Scientist: How does a small helical binder cover a patch of aromatic and aliphatic side chains while accommodating the lysines and arginines around it? That is the problem at this site on chloroplastic FAD synthetase 1 (RIBF1) from Arabidopsis thaliana.

The target sequence is: AEGLSPVAGGIVALGKFDALHIGHRELAIQAARIGTPYLLSFVGLAEVLGWKPRAPIVAKCDRKRVLSSWASYCGNIAPVEFEIEFASVRHLNPQQFVEKLSRELRVCGVVAGENYRFGYRASGDASELVRLCKDFGISAYIINSVMDKNQVSVNTEEEDSKSKERGQVSSTRVRHALAAGDVRYVTELLGRPHRVISRTRTQDLTSKRGRISLQTSSLLNLPPGNGVYKACSLIVGDKHPISCKVIVDTSNLYIETEEERFHNSDESQEFQLLGIEFG

The starting minibinder, 81 residues long, is: SPELRDLVQEYMELAEELRKLAKETGDELLKQAAEKISEAIDLLTRAYEIDGGDWELWDLVFEAMQLLDEAKRLIEQAVKT

A model of the two together, with the target as the first chain:
């Protein structure tokens, strides 16, 4: 008799939760309407493939803050993220995966988007998820995609931007909007301002005439494209956010503010986490 | 370890070199290898852009790797002849 899994009795949202965008939030909201909401994330795919993972859209250390902010949408219950090593499930067919959800993880239900694919060779789809869940005695709820009501094209062709079909909110759209430096659009897709986290040497936090210079290599997640961003906030620890201008180029990120002593850090620590909100 | 985008770029360059060599020599095996690499590039590009889950990414990459293995065998065969 093994102990209960961390998600036992819960309603698990299935998907790839890299951006935690408004479409992901909707899955969590629907899970919360049914029971205790969880997000089931896979980790370690890049390592299985032997390549360097892409820069994440949301820094790992910032994910809990984002999920906590969803509590107001989720009946005052912030969804909890549960991680599974992809290597441990990559070989399972759809039935075996649903069996794992039911018998090993002991979830009560699942929530997935209409385009969800799972199991070996991505052979399972949303309708198969519903069927298999019924067979294993867990509830399954398929949620319609959240559509981007403003601009939905991800390619540069004008004909595609005039298409009658509208695209869904997606991590790909978030990445493209970030690359274009369109931080207002990123905010719409995410339902929050984009926050970039830097693991910054304490010595680099010294403002020189109102400017901090950081290397982009110190960033823990994807910054917006090269450009000047005038309406940003600098977050240092639990302190009040500081208004700033941010200049992003290929190698460096410059933060300009009127505050000269905004890093009141413990000088004994070599590194600190610095948050930069765009917009 | 290289990023996926860098790998795609490297394979694009290889496919172009193979096409050039195939045209210059008339070597059908090199032409076939370039076609396999081009198909793998298409799959890897889709994997980079796909918004699906890890299972979909894995599937696309697995198929691309099989195509690259086939291209490698074709190139090796062409060198022996």
């Amino acid at each position: 008799a093994e102990g209960l899994s961390p998600v036992a009795g819960g309603i698990v949202a299935l998907g790839k939760f890299d951006a935690l965008h408004i479409g992901h939030r909707e899955l969590a909201i629907q899970a919360a309407r049914i029971g205790t909401p969880y997000l089931l994330s896979f980790v370690g795919l890049a390592e299985v493939l032997g390549w360097k993972p892409r820069a994440p859209i949301v820094a790992k250390c910032d994910r809990k803050r984002v999920l906590s902010s969803w509590a107001s949408y989720c009946g005052n219950i912030a969804p909890v993220e549960f991680e599974i090593e992809f290597a441990s499930v990559r070989h399972l067919n759809p039935q075996q995966f649903v069996e794992k959800l039911s018998r090993e993880l002991r979830v009560c239900g699942v929530v997935a988007g209409e385009n969800y694919r799972f199991g070996y060779r991505a052979s399972g789809d949303a309708s198969e998820l519903v069927r298999l869940c019924k067979d294993f005695g867990i509830s399954a709820y398929i949620i319609n995609s959240v559509m981007d009501k403003n601009q939905v094209s991800v390619n540069t062709e004008e004909e595609d931007s005039k298409s009658k079909e509208r695209g869904q909110v997606s991590s790909t759209r978030v990445r493209h909007a970030l690359a274009a430096g369109d931080v207002r659009y990123v905010t719409e897709l995410l339902g929050r301002p984009h926050r970039v986290i830097s693991r910054t040497r304490t010595q680099d936090l010294t403002s020189k005439r109102g400017r901090i210079s950081l290397q982009t290599s110190s960033l823990l997640n994807l910054p917006p494209g090269n450009g000047v961003y005038k309406a940003c906030s600098l977050i240092v620890g639990d302190k009040h956010p500081i208004s700033c201008k941010v200049i992003v180029d290929t190698s460096n990120l410059y933060i300009e503010t009127e505050e000269e002593r905004f890093h009141n850090s413990d000088e004994s620590q070599e590194f600190q986490l610095l948050g930069i909100e765009f917009g | 370890s290289p990023e996926l985008r860098d790998l795609v770029q490297e394979y694009m360059e290889l496919a172009e070199e193979l096409r050039k060599l195939a045209k210059e020599t008339g070597d059908e095996l090199l032409k076939q290898a370039a076609e396999k690499i081009s198909e793998a590039i298409d799959l890897l590009t889709r994997a980079y852009e796909i918004d699906g889950g890890d299972w979909e990414l894995w599937d696309l990459v697995f198929e691309a790797m099989q195509l690259l293995d086939e291209a490698k065998r074709l190139i090796e065969q062409a060198v022996k002849t």

Colleague: The binder lays its third helix across that patch and its N-terminus against the target loop carrying Trp51 and Lys52. Every structure and binding outcome here comes from prediction rather than measurement.

Scientist: The binder's Trp58, in helix 3, rests against the target's Leu45, Val48, Leu49, Phe86 and Arg90. If the binder carried Trp58Leu, would binding get stronger?

Colleague: Yes, it is predicted to get stronger, and Leu58 is carried forward. Leucine keeps only Phe86 of those partners, but the binder's Trp55 gains a hydrogen bond to the backbone of target Arg90. The smaller side chain may let its neighbour settle better.

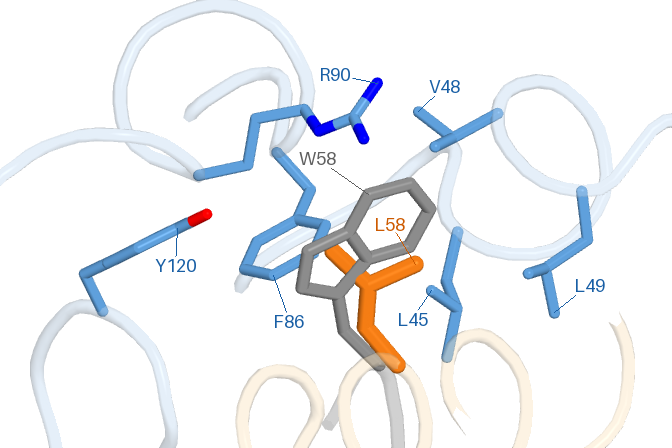
Trp58Leu, with the old side chain gray, the new one orange, and target Leu45, Val48, Leu49, Phe86, Arg90 and Tyr120 blue. Here and below, any dashes link polar atoms that lie close in one sampled model; the description keeps to bonds found in a majority of the models.

Scientist: The binder's Arg5, in helix 1, has no steady target contact. Characterise the effect of Arg5Leu.

Colleague: Slightly unfavourable: predicted binding suffers a little, so Arg5 stays. Leucine finds no partner either. Binder Leu57 gains contact with target Leu49, but the N-terminal region loosens, losing the backbone hydrogen bond between binder Pro2 and target Lys52. The effect seems indirect.

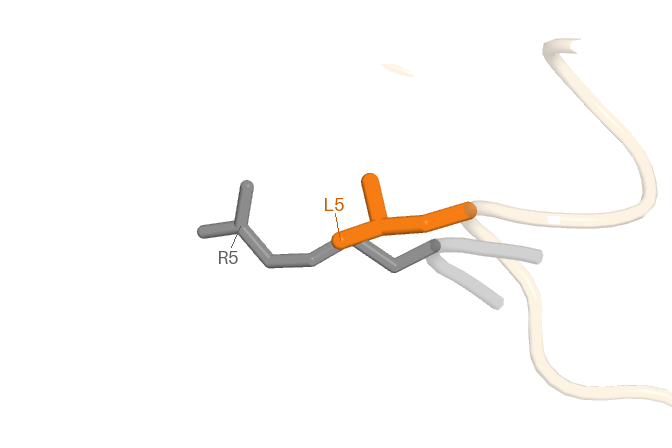
Arg5Leu, with no target residue close enough to draw.

Scientist: At the same position, is the Arg5Tyr mutant a worse binder than the best design so far?

Colleague: Yes, it is predicted to bind worse. Tyrosine also lacks a steady partner, the same hydrogen bond disappears, and binder Ser1 leaves target Trp51 and Lys52. Arginine may help position the N-terminus in a way neither hydrophobic replacement does.

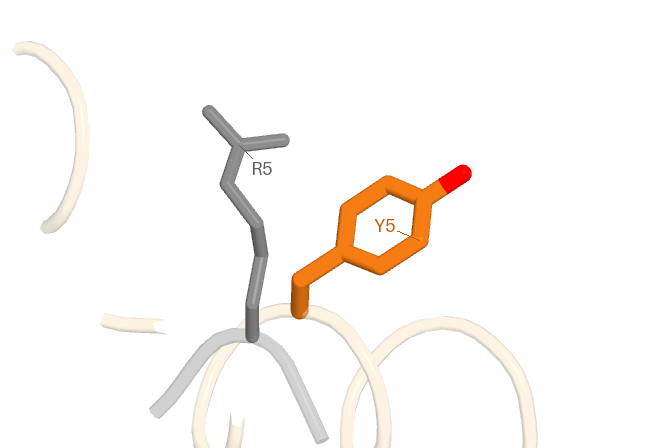
Arg5Tyr, with no target residue in range.

Scientist: The binder's Pro2, in the N-terminal loop, makes that backbone bond to target Lys52. Which direction does affinity move with Pro2Asp?

Colleague: Slightly downward in the prediction, so Pro2 stays. Aspartate forms a salt bridge with target Arg54, but the backbone bond goes, as do binder Ser1's contacts. The charge pair apparently does not repay the loss of proline's rigidity.

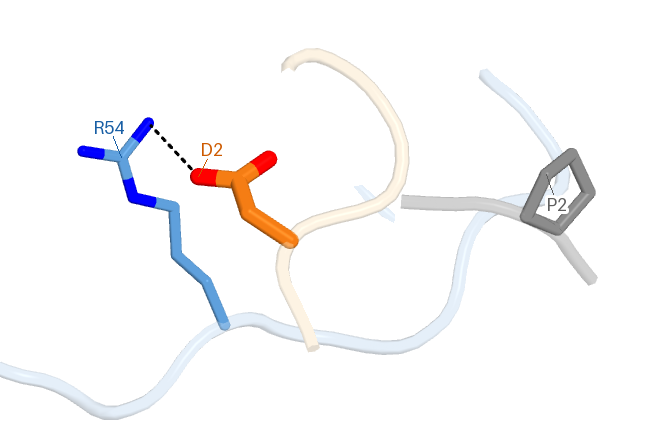
Pro2Asp beside target Arg54, with the old binder laid onto the new pose.

Scientist: The binder's Leu4, in helix 1, lies against target Trp51. Would Leu4Phe strengthen binding?

Colleague: No, it is expected to weaken slightly instead. Phenylalanine still meets Trp51, but binder Ser1 and Leu7 lose that ring, and Pro2 loses its backbone bond. The extra bulk may displace its neighbours.

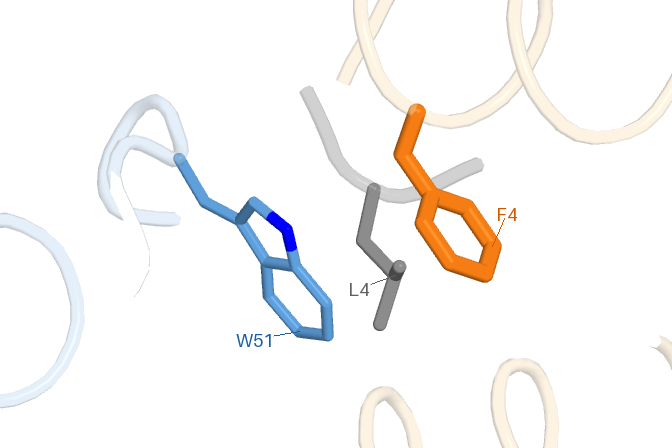
Leu4Phe beside target Trp51.

Scientist: Binder Glu3, in the N-terminal loop, forms a salt bridge with target Lys52, and binder Phe62, in helix 3, leans on target Arg121. What is the effect of Glu3Ser/Phe62Met?

Colleague: Favourable: modelled binding improves, and both replacements are kept. Ser3 only grazes Lys52, and Met62 only brushes target Tyr120 and Arg121. These lighter contacts do not explain the gain, and neither replacement can be credited alone.

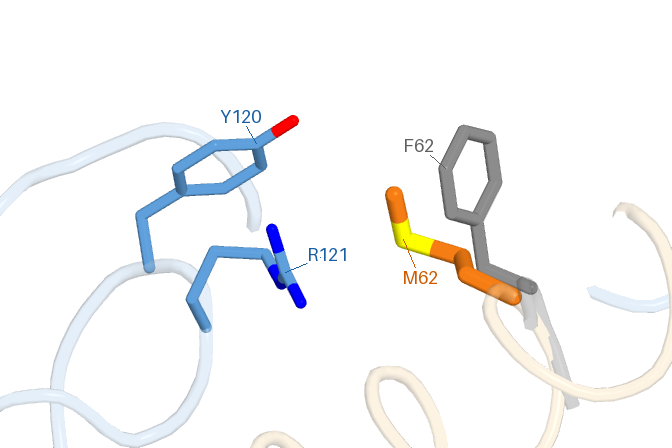
Phe62Met beside target Tyr120 and Arg121.

Scientist: Ser3Glu/Gly52Glu/Met62Phe reverses that pair and also changes binder Gly52, which skims target Lys16 from the loop before helix 3. Is this mutant worse than the best design so far?

Colleague: Yes, its computed binding is worse. Glu3 and Phe62 recover their contacts, while Glu52 scarcely reaches target Lys16, Ser170, Ser171 and Thr172. Binder Asp51 loses hydrogen bonds to Ser170 and Ser171, pairing with target Arg175 but approaching the like-charged Asp18. The reversals, the disturbed loop or both could be responsible.

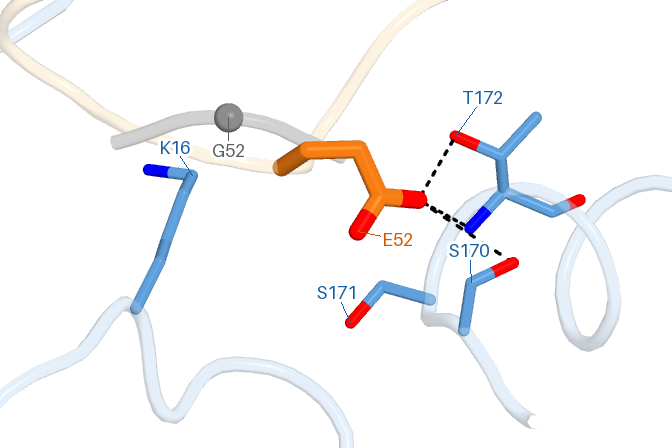
Gly52Glu near target Lys16, Ser170, Ser171 and Thr172.

Scientist: Binder Ser1 touches target Trp51, and binder Leu57, in helix 3, touches target Leu45. Which way does affinity move with Ser1Arg/Leu57Ile?

Colleague: Upward, by prediction, making this the best design so far. Arg1 lies along target Gly50 and Trp51, and Ile57 retains Leu45, although binder Asp51 loses hydrogen bonds to target Ser170 and Thr172. Arginine's length may cover the loop better, but isoleucine's shape could matter too.

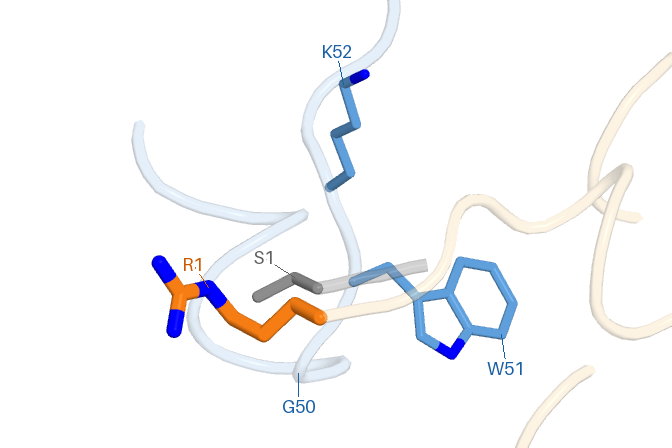
Ser1Arg beside target Gly50, Trp51 and Lys52.

Scientist: Arg1Ser/Ser3Glu/Ile57Leu undoes those replacements and returns glutamate to where binder Ser3 grazes target Lys52. Would binding get stronger?

Colleague: No, it is predicted to weaken. Ser1 contacts target Trp51 and Lys52, Leu57 keeps target Leu45, and Glu3 remakes its salt bridge. That bridge seemingly cannot substitute for what the earlier replacements provide.

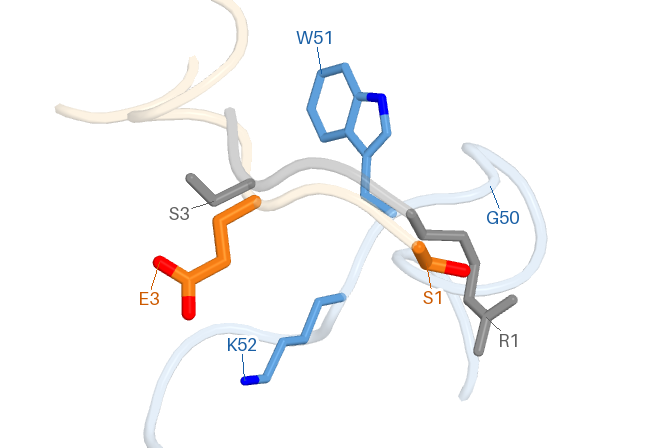
Arg1Ser/Ser3Glu beside target Gly50, Trp51 and Lys52.

Scientist: Binder Arg1 covers target Gly50 and Trp51, while binder Gln66, in helix 3, has no steady partner. Characterise Arg1Lys/Gln66Glu.

Colleague: Neutral: predicted binding is essentially unaltered, so neither is kept. Lys1 touches target Trp51 and Lys52 and forms a salt bridge with Glu47, while binder Glu66 stays unengaged. One long, positive side chain can probably stand in for the other.

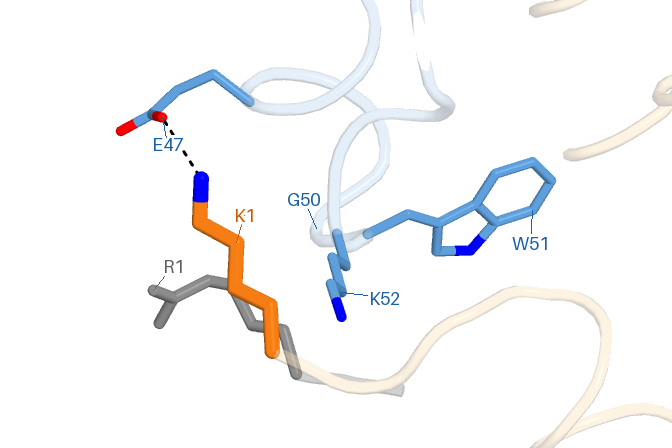
Arg1Lys near target Glu47, Gly50, Trp51 and Lys52.

Scientist: In helix 3, binder Trp55 sits among the target's Phe42, Phe86, Val89, Arg90, Phe97, Phe118, Gly119 and Ala122, hydrogen bonding to the Val89 and Arg90 backbone. Binder Val61 meets target Leu49 and Trp51, and Met62 brushes target Tyr120. Is the binder worse after Trp55Phe/Val61Tyr/Met62His?

Colleague: Yes, it is modelled to bind worse. Phe55 keeps most of the pocket but loses Ala122 and the hydrogen bonds. Tyr61 retains its partners and bonds to the Leu49 backbone, and His62 bonds to Arg90. Losing tryptophan's larger ring and its NH donor is a plausible cause, though this mutant does not isolate it.

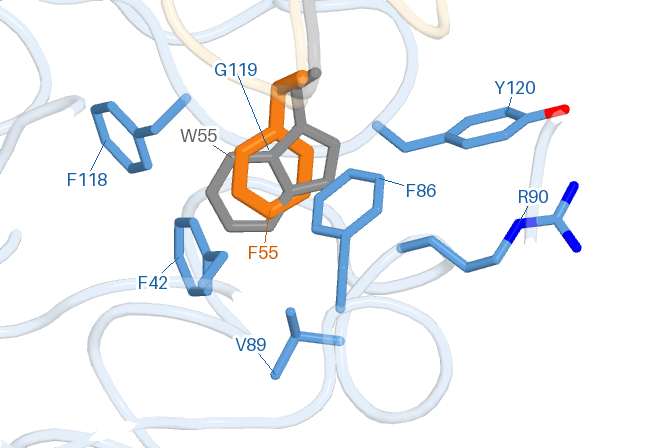
Trp55Phe among target Phe42, Phe86, Val89, Arg90, Phe118, Gly119 and Tyr120.

Scientist: Arg1Lys/Val61Ala changes the arginine on target Gly50 and Trp51 and shortens the valine on target Leu49 and Trp51. Where does affinity move?

Colleague: Nowhere much; predicted affinity stays put, and the pair is not adopted. Ala61 still reaches both partners, while Lys1 only skims target Gly50 and Lys52. Binder Met65 now meets Trp51 and binder Ser3 meets Lys52, perhaps compensating.

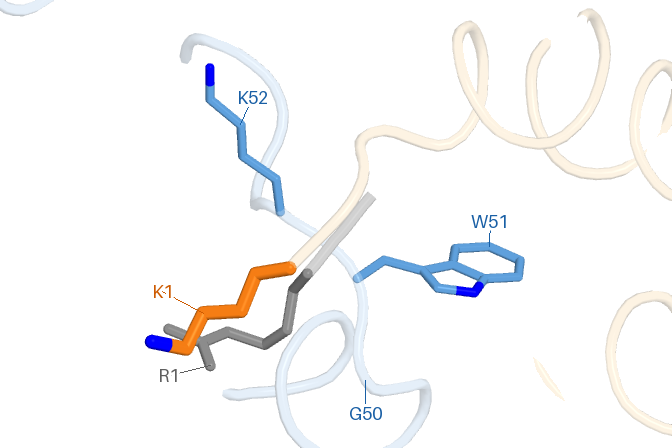
Arg1Lys beside target Gly50, Trp51 and Lys52.

Scientist: The binder's Asp6, in helix 1, and Gln77, in helix 3, lack steady target contacts. What is the effect of Asp6Glu/Gln77Lys?

Colleague: Neutral: computed binding is about the same. Neither new side chain engages the target, which probably explains it. Binder Glu49 loses a hydrogen bond to target His176 without evident cost.

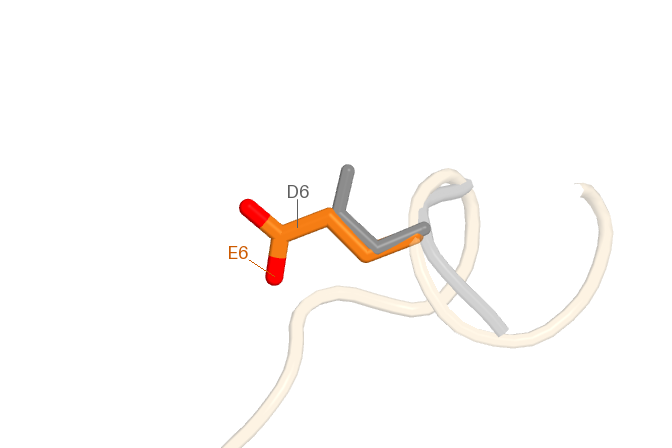
Asp6Glu, with no target residue near enough to show.

Scientist: Binder Gly53, just before helix 3, lightly contacts target Lys16, and Val61 still meets target Leu49 and Trp51. Is Gly53Thr/Val61Ala worse than the best design so far?

Colleague: No, it is predicted to bind better, and both are carried forward. Thr53 rests on target Tyr116 and hydrogen bonds to the backbone of target Arg117. Ala61 keeps only Trp51, and binder Trp55 loses its hydrogen bonds to the target backbone. Since Val61Ala also appears in a neutral mutant, threonine's new contacts are the likelier explanation, but it is not tested alone.

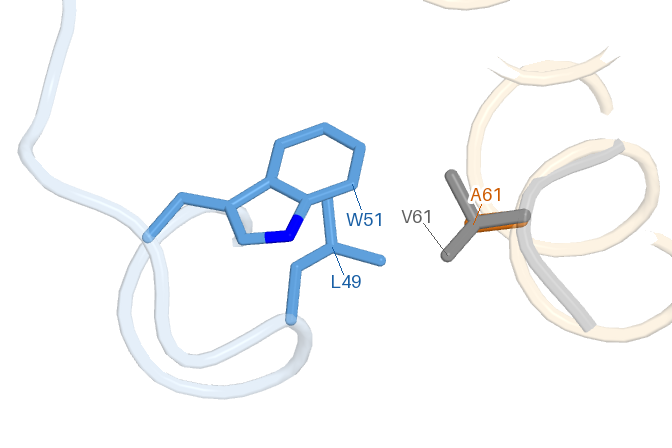
Val61Ala beside target Leu49 and Trp51.

Scientist: Binder Leu4 still lies against target Trp51. If the binder carried Leu4Tyr, would binding get stronger?

Colleague: No, it is expected to stay about the same, so Leu4 remains. Tyrosine hardly reaches Trp51, and binder Ala61 loses contact with it. As with phenylalanine, an aromatic ring seems to offer no advantage here.

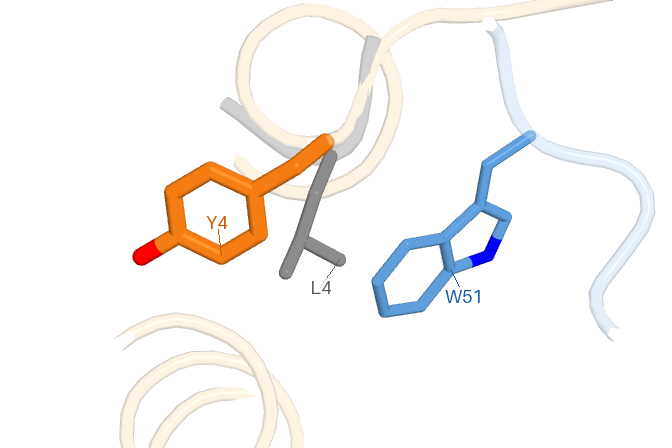
Leu4Tyr beside target Trp51.

Scientist: The binder's Gln32, in helix 2, has no lasting target contact. Characterise Gln32Arg.

Colleague: Neutral: modelled binding is essentially unchanged, although binder Trp55 loses contact with target Arg90. The new arginine finds no partner, presumably because it sits away from the interface.

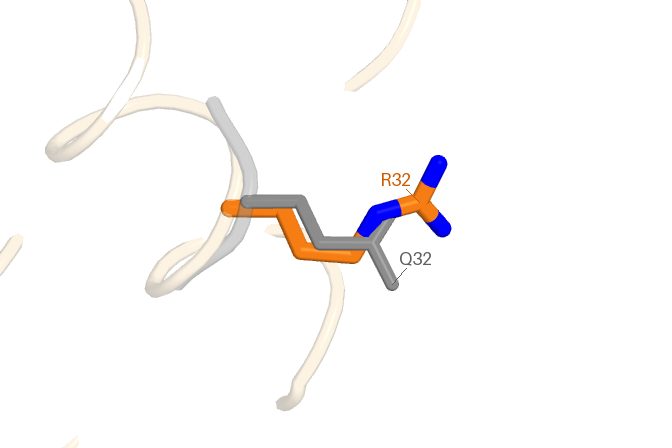
Gln32Arg, with no target residue within drawing distance.

Scientist: The binder's Gln9, in helix 1, and its terminal Thr81 are likewise unengaged. Is the binder worse after Gln9Glu/Gln32Arg/Thr81Glu?

Colleague: No, it is predicted to bind about the same, and none is kept. The new residues make no steady target contact, though binder Arg1 now touches target Glu47. Charge at these outlying positions seems to matter little.

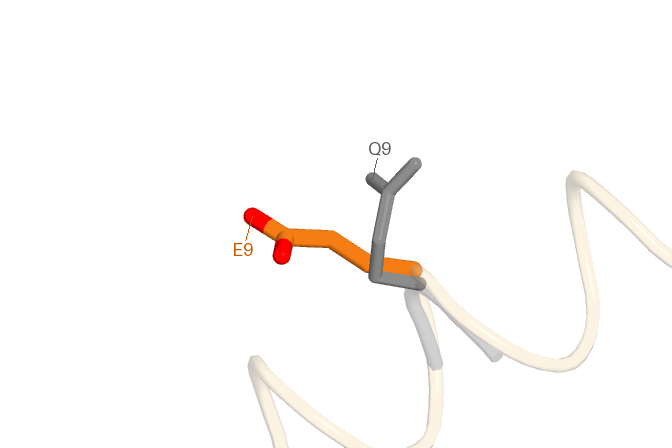
Gln9Glu, with no target residue close enough to appear.

Scientist: Binder Gln66, in helix 3, still has no steady partner. Which direction does affinity move with Gln66Glu alone?

Colleague: Predicted affinity stays roughly where it is, so Gln66 remains. Glu66 forms a salt bridge with target Arg121, and binder Arg1 engages target Glu47 and the Ala46 backbone. Such charge pairs may gain little more than they cost in lost hydration.

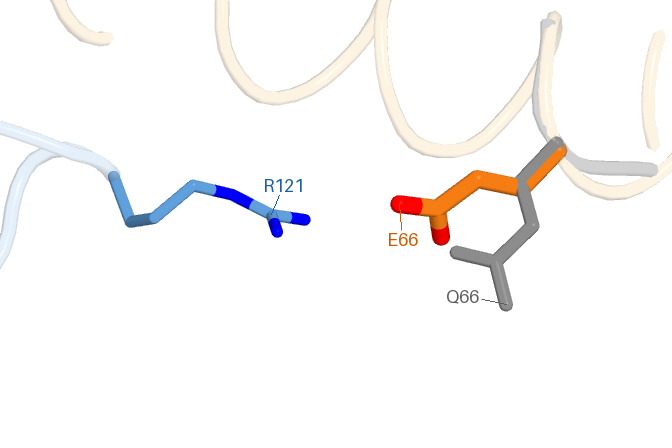
Gln66Glu beside target Arg121.

Scientist: Which design is best overall?

Colleague: The one carrying Ser1Arg/Glu3Ser/Gly53Thr/Leu57Ile/Trp58Leu/Val61Ala/Phe62Met. It is predicted to bind far better than the starting design, with a confidently modelled interface.

Its sequence is: RPSLRDLVQEYMELAEELRKLAKETGDELLKQAAEKISEAIDLLTRAYEIDGTDWEILDLAMEAMQLLDEAKRLIEQAVKT

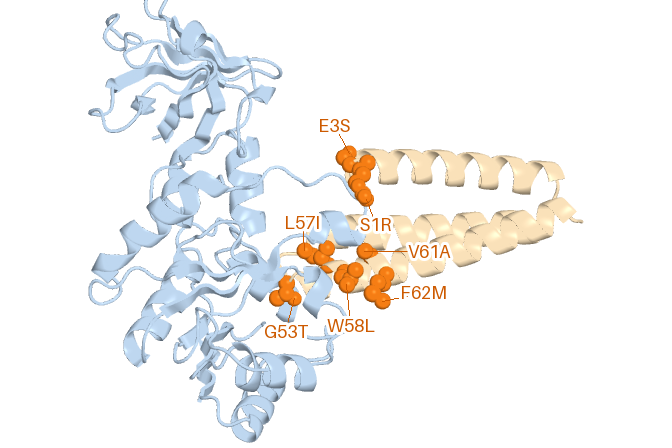
The final complex, with the target pale blue, the binder pale orange, and side chains that differ from the start as orange spheres.

Scientist: What does this target want from a binder?

Colleague: The predictions favour a helix 3 anchored by Trp55 in the target's phenylalanine-rich pocket, with moderate or small hydrophobic side chains around it: Ile57, Leu58, Ala61 and Met62. Only at position 58 is the benefit of a smaller residue isolated. Binder Asp54 and Asp59 pair with target Lys16 and Arg121, though neither is varied, and Thr53 offers a small polar side chain to the target's Tyr116 and Arg117 loop.

Around target Trp51 and Lys52, they favour a long, positive residue at binder position 1, proline at 2, serine at 3 and leucine at 4, with Arg5 retained despite its lack of direct contact. They argue against hydrophobic replacements at 5, aspartate at 2 and tryptophan at 58, and against the combinations that restore Glu3 or replace Trp55. Aromatic rings at position 4, distant charges and extra salt bridges at the rim bring no predicted gain.